The target is a ubiquitin-like domain-containing protein from the Asgard group of archaea. Its binding site combines a largely hydrophobic face of β-strands, a loop rich in small residues, and a lysine-rich helix end.

Target sequence: MIVKIVSAIGGEVLEFDVSEDTEIETLKSQVAKKKRVPASTLILVYRGQQLEDGTTLGKAGVQPYDKLYLVTRTEGG

Starting antibody Fv: VH: EVKLVESGGGLVQPGGSLTLSCATSGFDDDDAFMYWVRQTPEKRLEWVAYIFAGNRFKYYSDAVKGRFTISRDNAKNTLFLQMSRLKSEDTAVYYCARNEDEEEKYWGQGTSVTVSS VL: DVVMTQTPLSLPVSLGDQASISCRSSQSLEDSDGNNYLHWYLQKPGQSPKLLIYKASNRASGVPDRFSGSGSGTDFTLKISRVEAEDLGVYFCSQASVEYFPTFGGGTKLEIK

Backbone model:
């Protein structure tokens, strides 16, 4: 299935071909490679909820062509 | 029509506090990013804070961490910046902003904050 | 943070001249597909900044074709082929990608000499 990764700050949209069994950690790794950033700095948000690394797209209820927002983790604040 | 209007700027003494407001209209996505950017008297643009997914994710520049708080009341379509322990370096025009996509970037008209003894 | 360096700080021109503004980033803004997350804004006197060019070379809606952006990686250029009075103001480059915080160049004031 196709999912849309939307950069929260810049508004850029990336599309990834994934499955409902895809783990969030795996998807973060794919995004990190494409953006040339550390995967540990990335947070994916779906319908206002942060997706945990130990779950899958299917368990989170993500449907084809749904948007996942990409946010960069920052320290402090 | 998309509209962002800042208010609440003024003159304050060092160490003082001030709360800025940004009234928004024409947006229907409560999860979208909103943020504050400031323009110094030297015309430099500096990122201040952003908020995402209502009040769930809040991020601050190093210059304002621990002193400023960003918040949002989606029922009133209002973004806030609570500023405390103000310094002369915080003197700027403060803009609220919202990015809808890679091409649609919206800024308000700004509100002026002057920190001077 | 990504440091953005603009040159020149001031660019006096006559109407009809070509103008060129340089922006350099401390880190590459290019992703693995060749997209460059470098944006240009124009701030006219008394106004807030408005988007002019996004992703290095794409004109925002309503921007005249006399504006062009180029460059990749760390080195970017904005050109105005024939300066008009409505083009006067301060130009900013900015990075606003998936990285942490948007950062801005110091600005270039385009003014009549």
């Amino acid at each position: 299935m196709i999912v849309k990764i939307v950069s929260a700050i810049g508004g850029e949209v990336l599309e990834f071909d994934v499955s409902e069994d895809t783990e969030i950690e795996t998807l973060k790794s794919q995004v990190a490679k494409k953006k040339r950033v550390p995967a540990s700095t990335l947070i994916l948000v779906y319908r206002g909820q942060q997706l945990e690394d130990g779950t899958t797209l299917g368990k989170a209820g993500v449907q084809p062509y749904d948007k996942l927002y990409l946010v960069t983790r920052t320290e402090g604040g | 029509e998309v509209k962002l209007v800042e208010s609440g700027g003024g003159l304050v003494q060092p160490g003082g506090s001030l709360t800025l407001s940004c009234a928004t209209s024409g947006f229907d996505d409560d999860d979208a990013f909103m943020y504050w950017v400031r323009q110094t008297p030297e015309k430099r643009l500096e990122w201040v804070a952003y908020i995402f997914a209502g009040n769930r994710f809040k991020y601050y520049s190093d210059a304002v961490k621990g002193r400023f708080t960003i918040s949002r009341d989606n029922a009133k379509n209002t973004l806030f910046l609570q500023m405390s322990r103000l310094k002369s370096e915080d003197t700027a025009v403060y803009y609220c902003a919202r990015n809808e996509d890679e091409e649609e970037k919206y800024w308000g008209q700004g509100t002026s904050v002057t920190v001077s003894s | 943070d990504v440091v953005m360096t603009q040159t020149p700080l001031s660019l006096p021109v006559s109407l009809g001249d070509q103008a060129s503004i340089s922006c350099r980033s401390s880190q590459s803004l290019e992703d693995s597909d060749g997209n460059n997350y470098l944006h240009w804004y124009l701030q006219k006197p008394g106004q807030s900044p408005k988007l002019l060019i996004y992703k290095a070379s794409n004109r925002a809606s309503g921007v005249p074709d006399r504006f062009s952006g180029s460059g990749s990686g760390t080195d970017f250029t904005l050109k105005i082929s024939r300066v008009e009075a409505e083009d006067l103001g301060v130009y900013f480059c900015s990075q606003a990608s998936v990285e942490y915080f948007p950062t801005f160049g110091g600005g270039t004031k385009l003014e009549i000499k």

Residues are numbered sequentially along each chain, not by an antibody scheme. All structures and binding effects described here are computed rather than measured.

The first variant combines heavy-chain Phe57Leu with light-chain Asp31His, and predicted affinity decreases. In the starting design, the phenylalanine rests against target Ile43 and Val45, while the aspartate grazes target Lys34 and Arg36. Losing an aromatic surface and a complementary charge could both matter, but the variant cannot be placed reliably on the target. The starting design remains the running best.

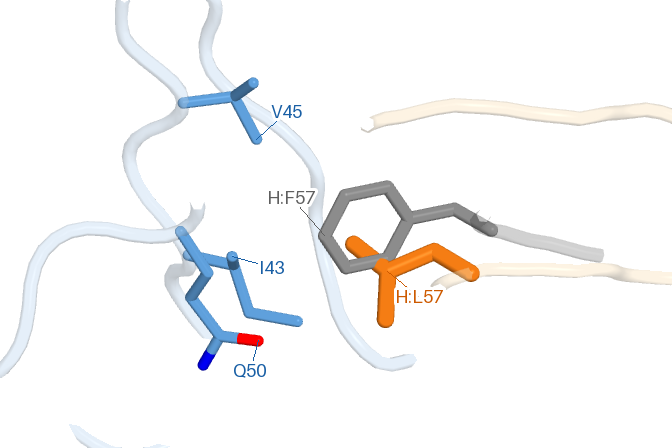
Heavy-chain Phe57Leu beside target Ile43, Val45 and Gln50, with the old side chain gray, the new one orange and target residues blue. Each close-up shows one of several predicted models, with close polar atoms joined by dashes; a bond that most other predictions lack is treated as absent in the text.

Heavy-chain Phe33Val with light-chain Tyr100Met is predicted to be harmless. The phenylalanine touches target Ala8, Ile9 and Val71, whereas valine keeps only Ala8. Methionine, like the tyrosine before it, scarcely reaches target Ile9. Light-chain Phe101 now meets that isoleucine, perhaps compensating for the lost packing. Neither mutation is kept.

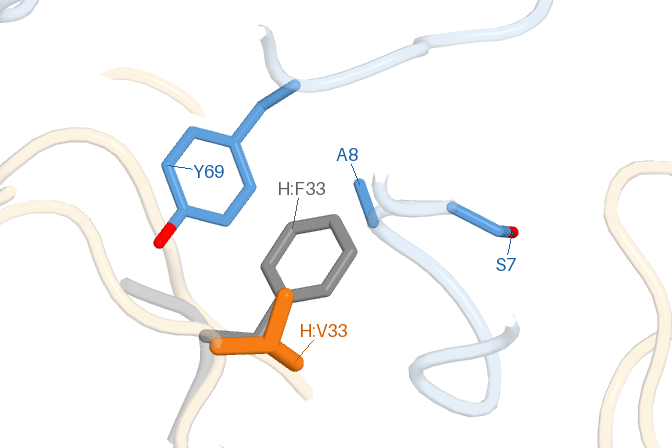
Heavy-chain Phe33Val near target Ser7, Ala8 and Tyr69, with the old binder laid onto the new pose.

With heavy-chain Phe52Asn and Tyr59Arg, the modelled interaction is essentially unchanged. Asparagine trades packing against target Val45, Tyr69 and Val71 for a hydrogen bond to the Gly48 backbone, and arginine lies against target Glu75 instead of Val71. New polar contacts may offset the hydrophobic ones surrendered. The running best stands.

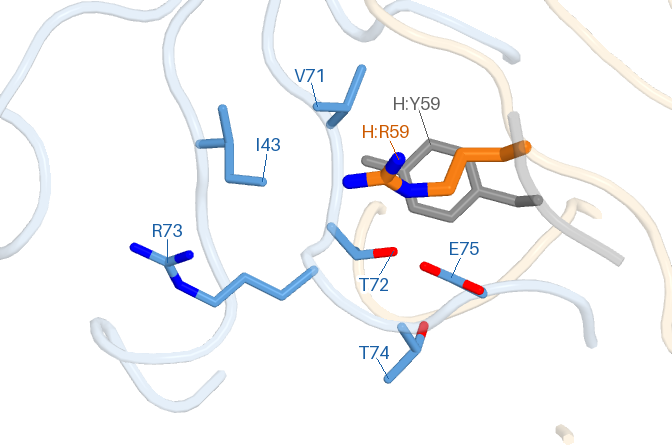
Heavy-chain Tyr59Arg with target Ile43 and the stretch from Val71 to Glu75.

Heavy-chain Lys105Gln and light-chain Tyr37Ser together increase predicted affinity. The lysine's hydrogen bond to the backbone of target Gly10 disappears, as do the tyrosine's packing against target Glu12 and Lys35 and its hydrogen bond to the latter. Elsewhere, heavy-chain Asp31 meets target Arg47, and heavy-chain Glu102 bonds to the backbone of target Val13. Smaller side chains may let the loops settle differently, although the local losses alone do not explain the gain. Both mutations are carried forward.

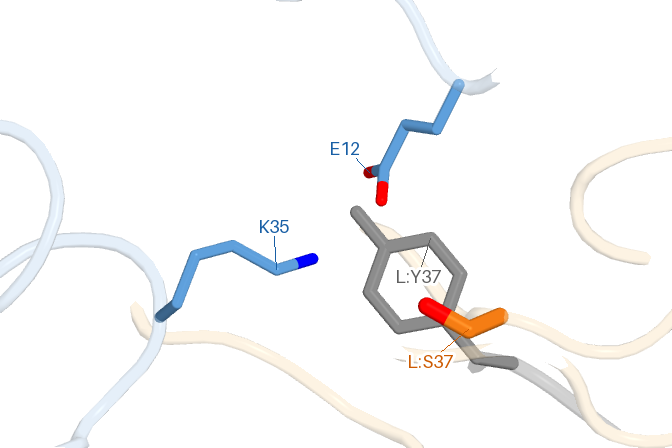
Light-chain Tyr37Ser beside target Glu12 and Lys35.

The modelled interaction gets weaker when heavy-chain Phe33Ile accompanies light-chain Val98Ser. In the running best, the phenylalanine spans target Ser7, Ala8, Tyr69 and Val71, and the valine touches target Lys35, Val37 and Leu70. Both replacements offer less nonpolar surface, a plausible cost, but there is no dependable model of their contacts.

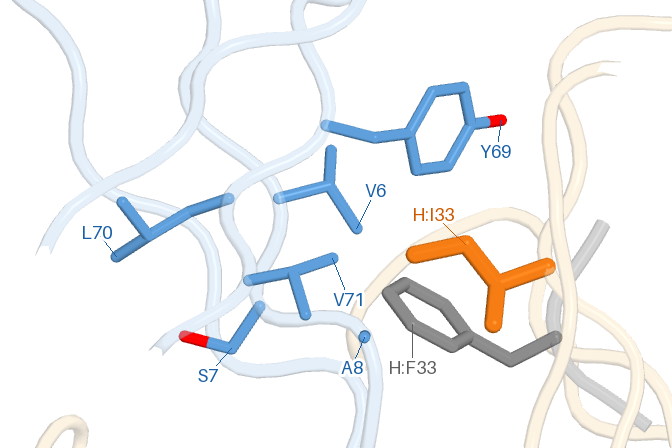
Heavy-chain Phe33Ile among target Ser7, Ala8, Tyr69 and Val71.

Pairing heavy-chain Phe57Ile with light-chain Ala96Val is predicted to be harmful. The aromatic ring covers target Ile43, Val45 and Val71, but isoleucine reaches only Val71, suggesting that hydrophobicity without breadth is insufficient here. The light-chain mutation may also contribute, since it shifts that position's contact from target Ile9 to Gly10.

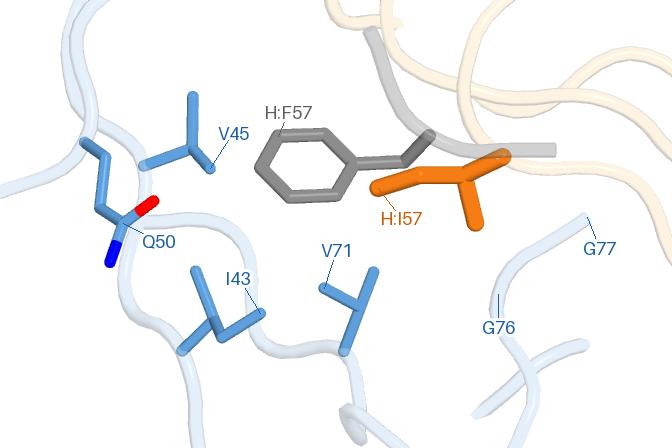
Heavy-chain Phe57Ile near target Ile43, Val45 and Val71.

Predicted affinity decreases with heavy-chain Tyr59Ser and light-chain Ser32Val. The tyrosine lies against target Thr72 and Glu75 and bonds to the Thr72 backbone, whereas its short replacement makes no lasting contact. The new valine preserves a backbone-to-backbone hydrogen bond with target Lys34 and touches Arg36, but lacks the hydroxyl for serine's additional bond. Either loss could be responsible.

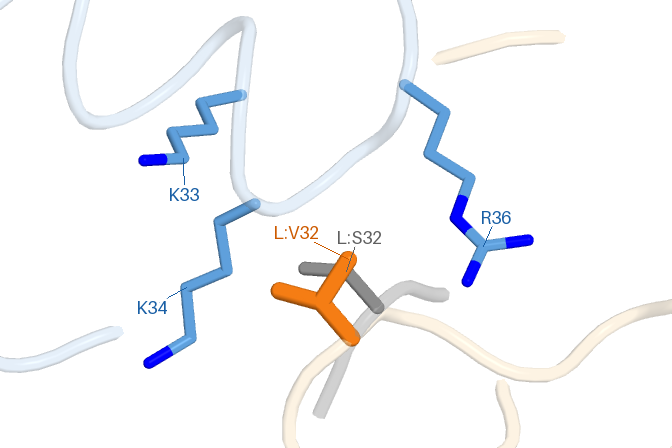
Light-chain Ser32Val beside target Lys33, Lys34 and Arg36.

Heavy-chain Phe57His with light-chain Asn35Tyr weakens the modelled interaction. Histidine retains target Ile43 but lets go of Val45 and Val71, so a smaller, more polar ring seems a poor match for this patch. The asparagine only brushes target Glu12, and tyrosine finds no stable partner in its place.

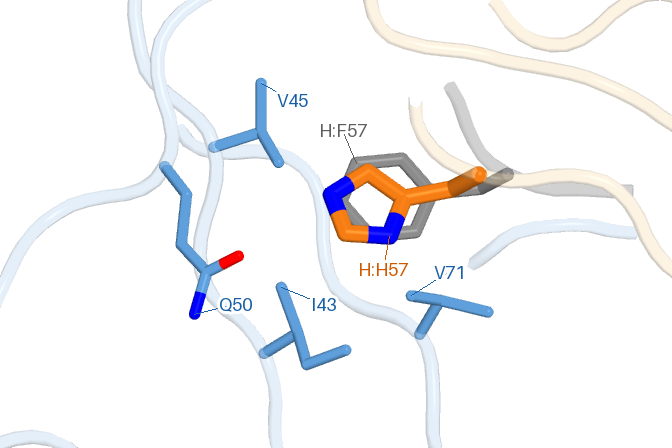
Heavy-chain Phe57His with target Ile43, Val45, Gln50 and Val71.

The combination of heavy-chain Phe52Leu and light-chain Glu99Gln is predicted to be helpful. Leucine keeps target Val45 and Tyr69 while releasing Val71, which heavy-chain Tyr59 picks up, and heavy-chain Ala53 comes against target Gly48. The smaller hydrophobe may allow a closer fit of this loop. Glutamine preserves the contact with target Val37 while removing a charge beside it, which could also help. Both mutations join the running best.

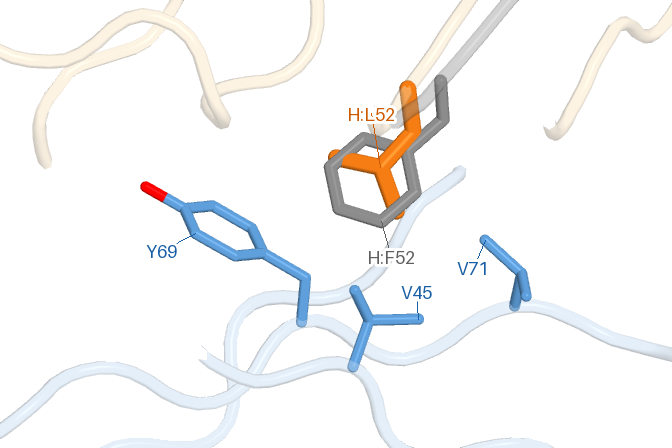
Heavy-chain Phe52Leu beside target Val45, Tyr69 and Val71.

When light-chain Val98Asn and Phe101Pro are introduced, predicted affinity decreases. Valine's packing against target Lys35 and Leu70 gives way to glancing contacts. Neither phenylalanine nor proline steadily touches the target, though proline could reshape the loop. The effects appear to spread, as light-chain Asp31 loses its salt bridge to target Lys35.

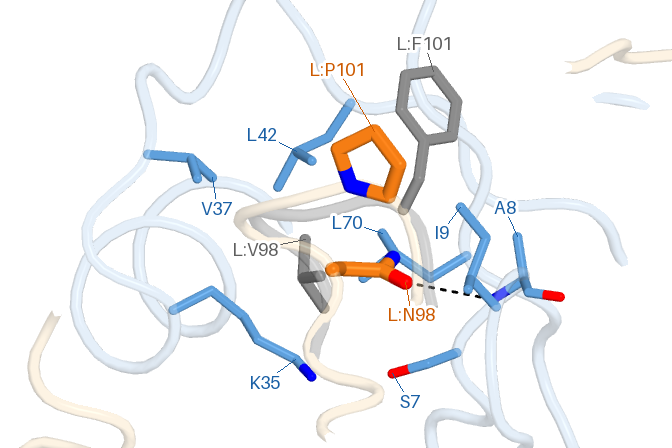
Light-chain Val98Asn and Phe101Pro near target Ile9, Lys35 and Leu70.

Light-chain Asp33Glu and Asn35Asp make the modelled interaction stronger. Glutamate maintains the existing salt bridge to target Lys34, and the new aspartate forms another where asparagine had no steady partner. Light-chain Asp31 also pairs with that lysine, and heavy-chain Gln105 bonds to the backbone of target Gly10. Surrounding an exposed positive charge with carboxylates is a likely source of the gain. Both mutations are retained.

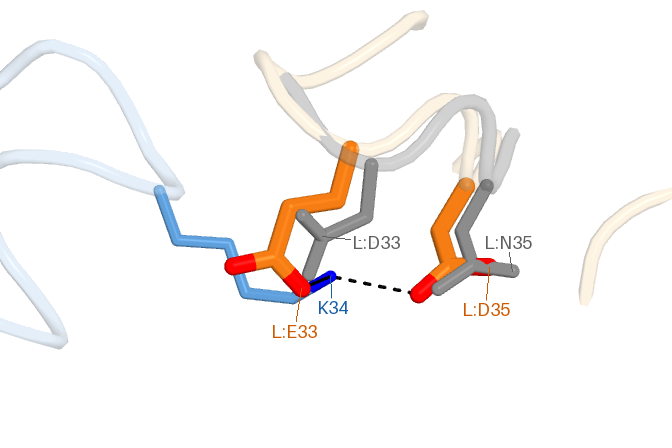
Light-chain Asp33Glu and Asn35Asp with target Lys34.

The heavy-chain reversion Leu52Phe, together with light-chain Val98Leu, is predicted to be harmful. Each larger residue extends its reach, phenylalanine to target Val71 and leucine to target Thr72. However, heavy-chain Ala53 leaves target Gly48, and heavy-chain Gln105 loses its bond to target Gly10. Added bulk may buy local contact at the expense of the wider fit.

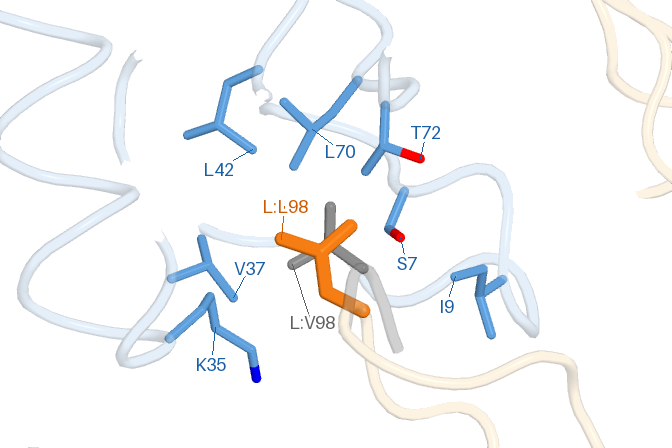
Light-chain Val98Leu among target Lys35, Leu70 and Thr72.

With heavy-chain Tyr50Met and Arg56Lys, the modelled interaction gets weaker. Methionine keeps the tyrosine's contact with target Ile9 and adds Ala8. Lysine conserves arginine's charge but not its hydrogen bond to the backbone of target Gly48. The geometry of the guanidinium group may matter, although the two mutations cannot be separated.

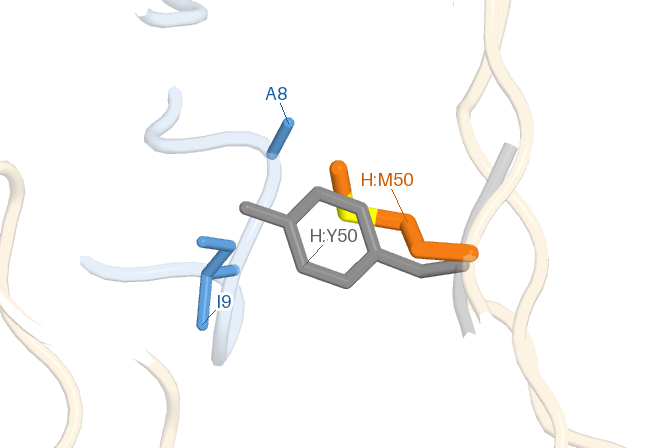
Heavy-chain Tyr50Met beside target Ala8 and Ile9.

Light-chain Ser97Thr and Val98Asn decrease predicted affinity. Serine and threonine both merely skim the target. Asparagine forms hydrogen bonds to target Ser7 and Lys35 but gives up valine's contact with Leu70. A polar group must shed water to enter an interface, and these new bonds may not repay that cost.

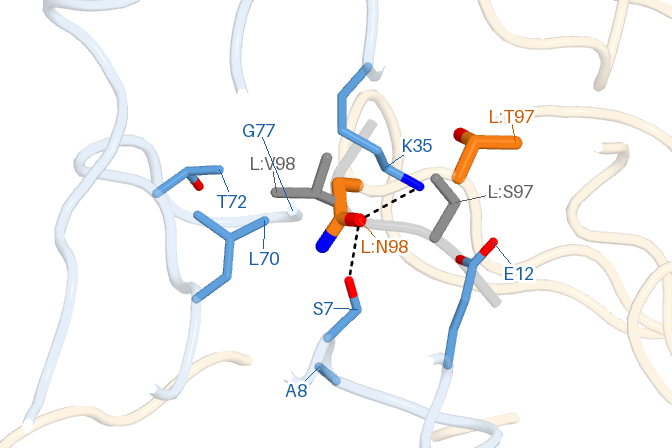
Light-chain Val98Asn and Ser97Thr near target Ser7, Lys35 and Leu70.

Light-chain Val98Asn and Phe101Pro recur on the current running best, and predicted affinity decreases sharply. Asparagine holds target Lys35 without Leu70, and proline again lacks a steady contact. Heavy-chain Tyr59 loses both packing and hydrogen bonding at target Thr72, and heavy-chain Phe33 leaves target Val6, suggesting a disturbance that reaches across both chains.

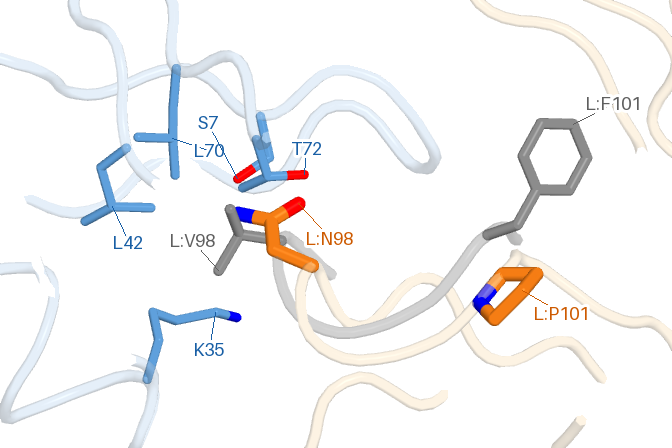
Light-chain Val98Asn and Phe101Pro with target Lys35, Leu70 and Thr72.

Heavy-chain Phe33Pro with light-chain Val98Asn makes the modelled interaction much weaker. Proline keeps target Ala8 and Tyr69 but loses Val6, Ser7 and Val71, and may also constrain the loop's backbone. Asparagine bonds to target Ser7 and touches Leu70, yet no longer lies against Lys35, whose salt bridge to light-chain Asp31 also breaks. Both mutations plausibly contribute.

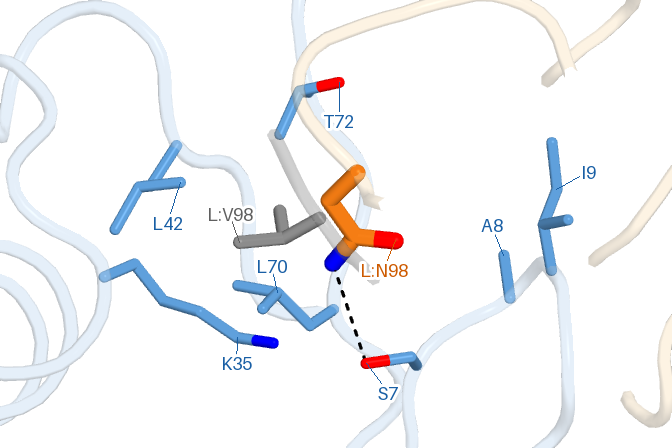
Light-chain Val98Asn among target Ser7, Lys35, Leu70 and Thr72.

The overall best design carries heavy-chain Phe52Leu and Lys105Gln with light-chain Asp33Glu, Asn35Asp, Tyr37Ser and Glu99Gln. Its predicted binding is far better than that of the starting design, and confidence in the modelled interface is moderate.

Final sequence: VH: EVKLVESGGGLVQPGGSLTLSCATSGFDDDDAFMYWVRQTPEKRLEWVAYILAGNRFKYYSDAVKGRFTISRDNAKNTLFLQMSRLKSEDTAVYYCARNEDEEEQYWGQGTSVTVSS VL: DVVMTQTPLSLPVSLGDQASISCRSSQSLEDSEGDNSLHWYLQKPGQSPKLLIYKASNRASGVPDRFSGSGSGTDFTLKISRVEAEDLGVYFCSQASVQYFPTFGGGTKLEIK

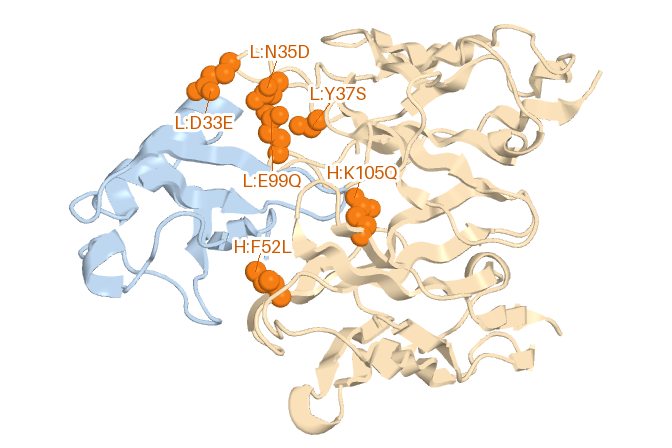
The whole final complex, with the target pale blue, the binder pale orange and side chains that differ from the start as orange spheres.

For this target, the predictions favor hydrophobic coverage of the strands and negative charge beside the helix. On the heavy chain, that means a broad ring at Phe57, the more compact Leu52, and hydrogen bonds from Arg56 and Tyr59 to the target backbone. Heavy-chain Phe33 bridges the target's loop and strands, although valine is tolerated in one pairing. On the light chain, the predictions favor acidic residues at positions 31, 33 and 35 around target Lys34, small hydroxyl-bearing residues at 32 and 37, and a compact hydrophobe at 98 against target Lys35 and Leu70.

Because every mutation is made in a pair, these individual preferences remain inferences. Within that limit, the predictions argue against shrinking heavy-chain Phe57, making light-chain Val98 polar or larger, and placing proline at heavy-chain position 33 or light-chain position 101.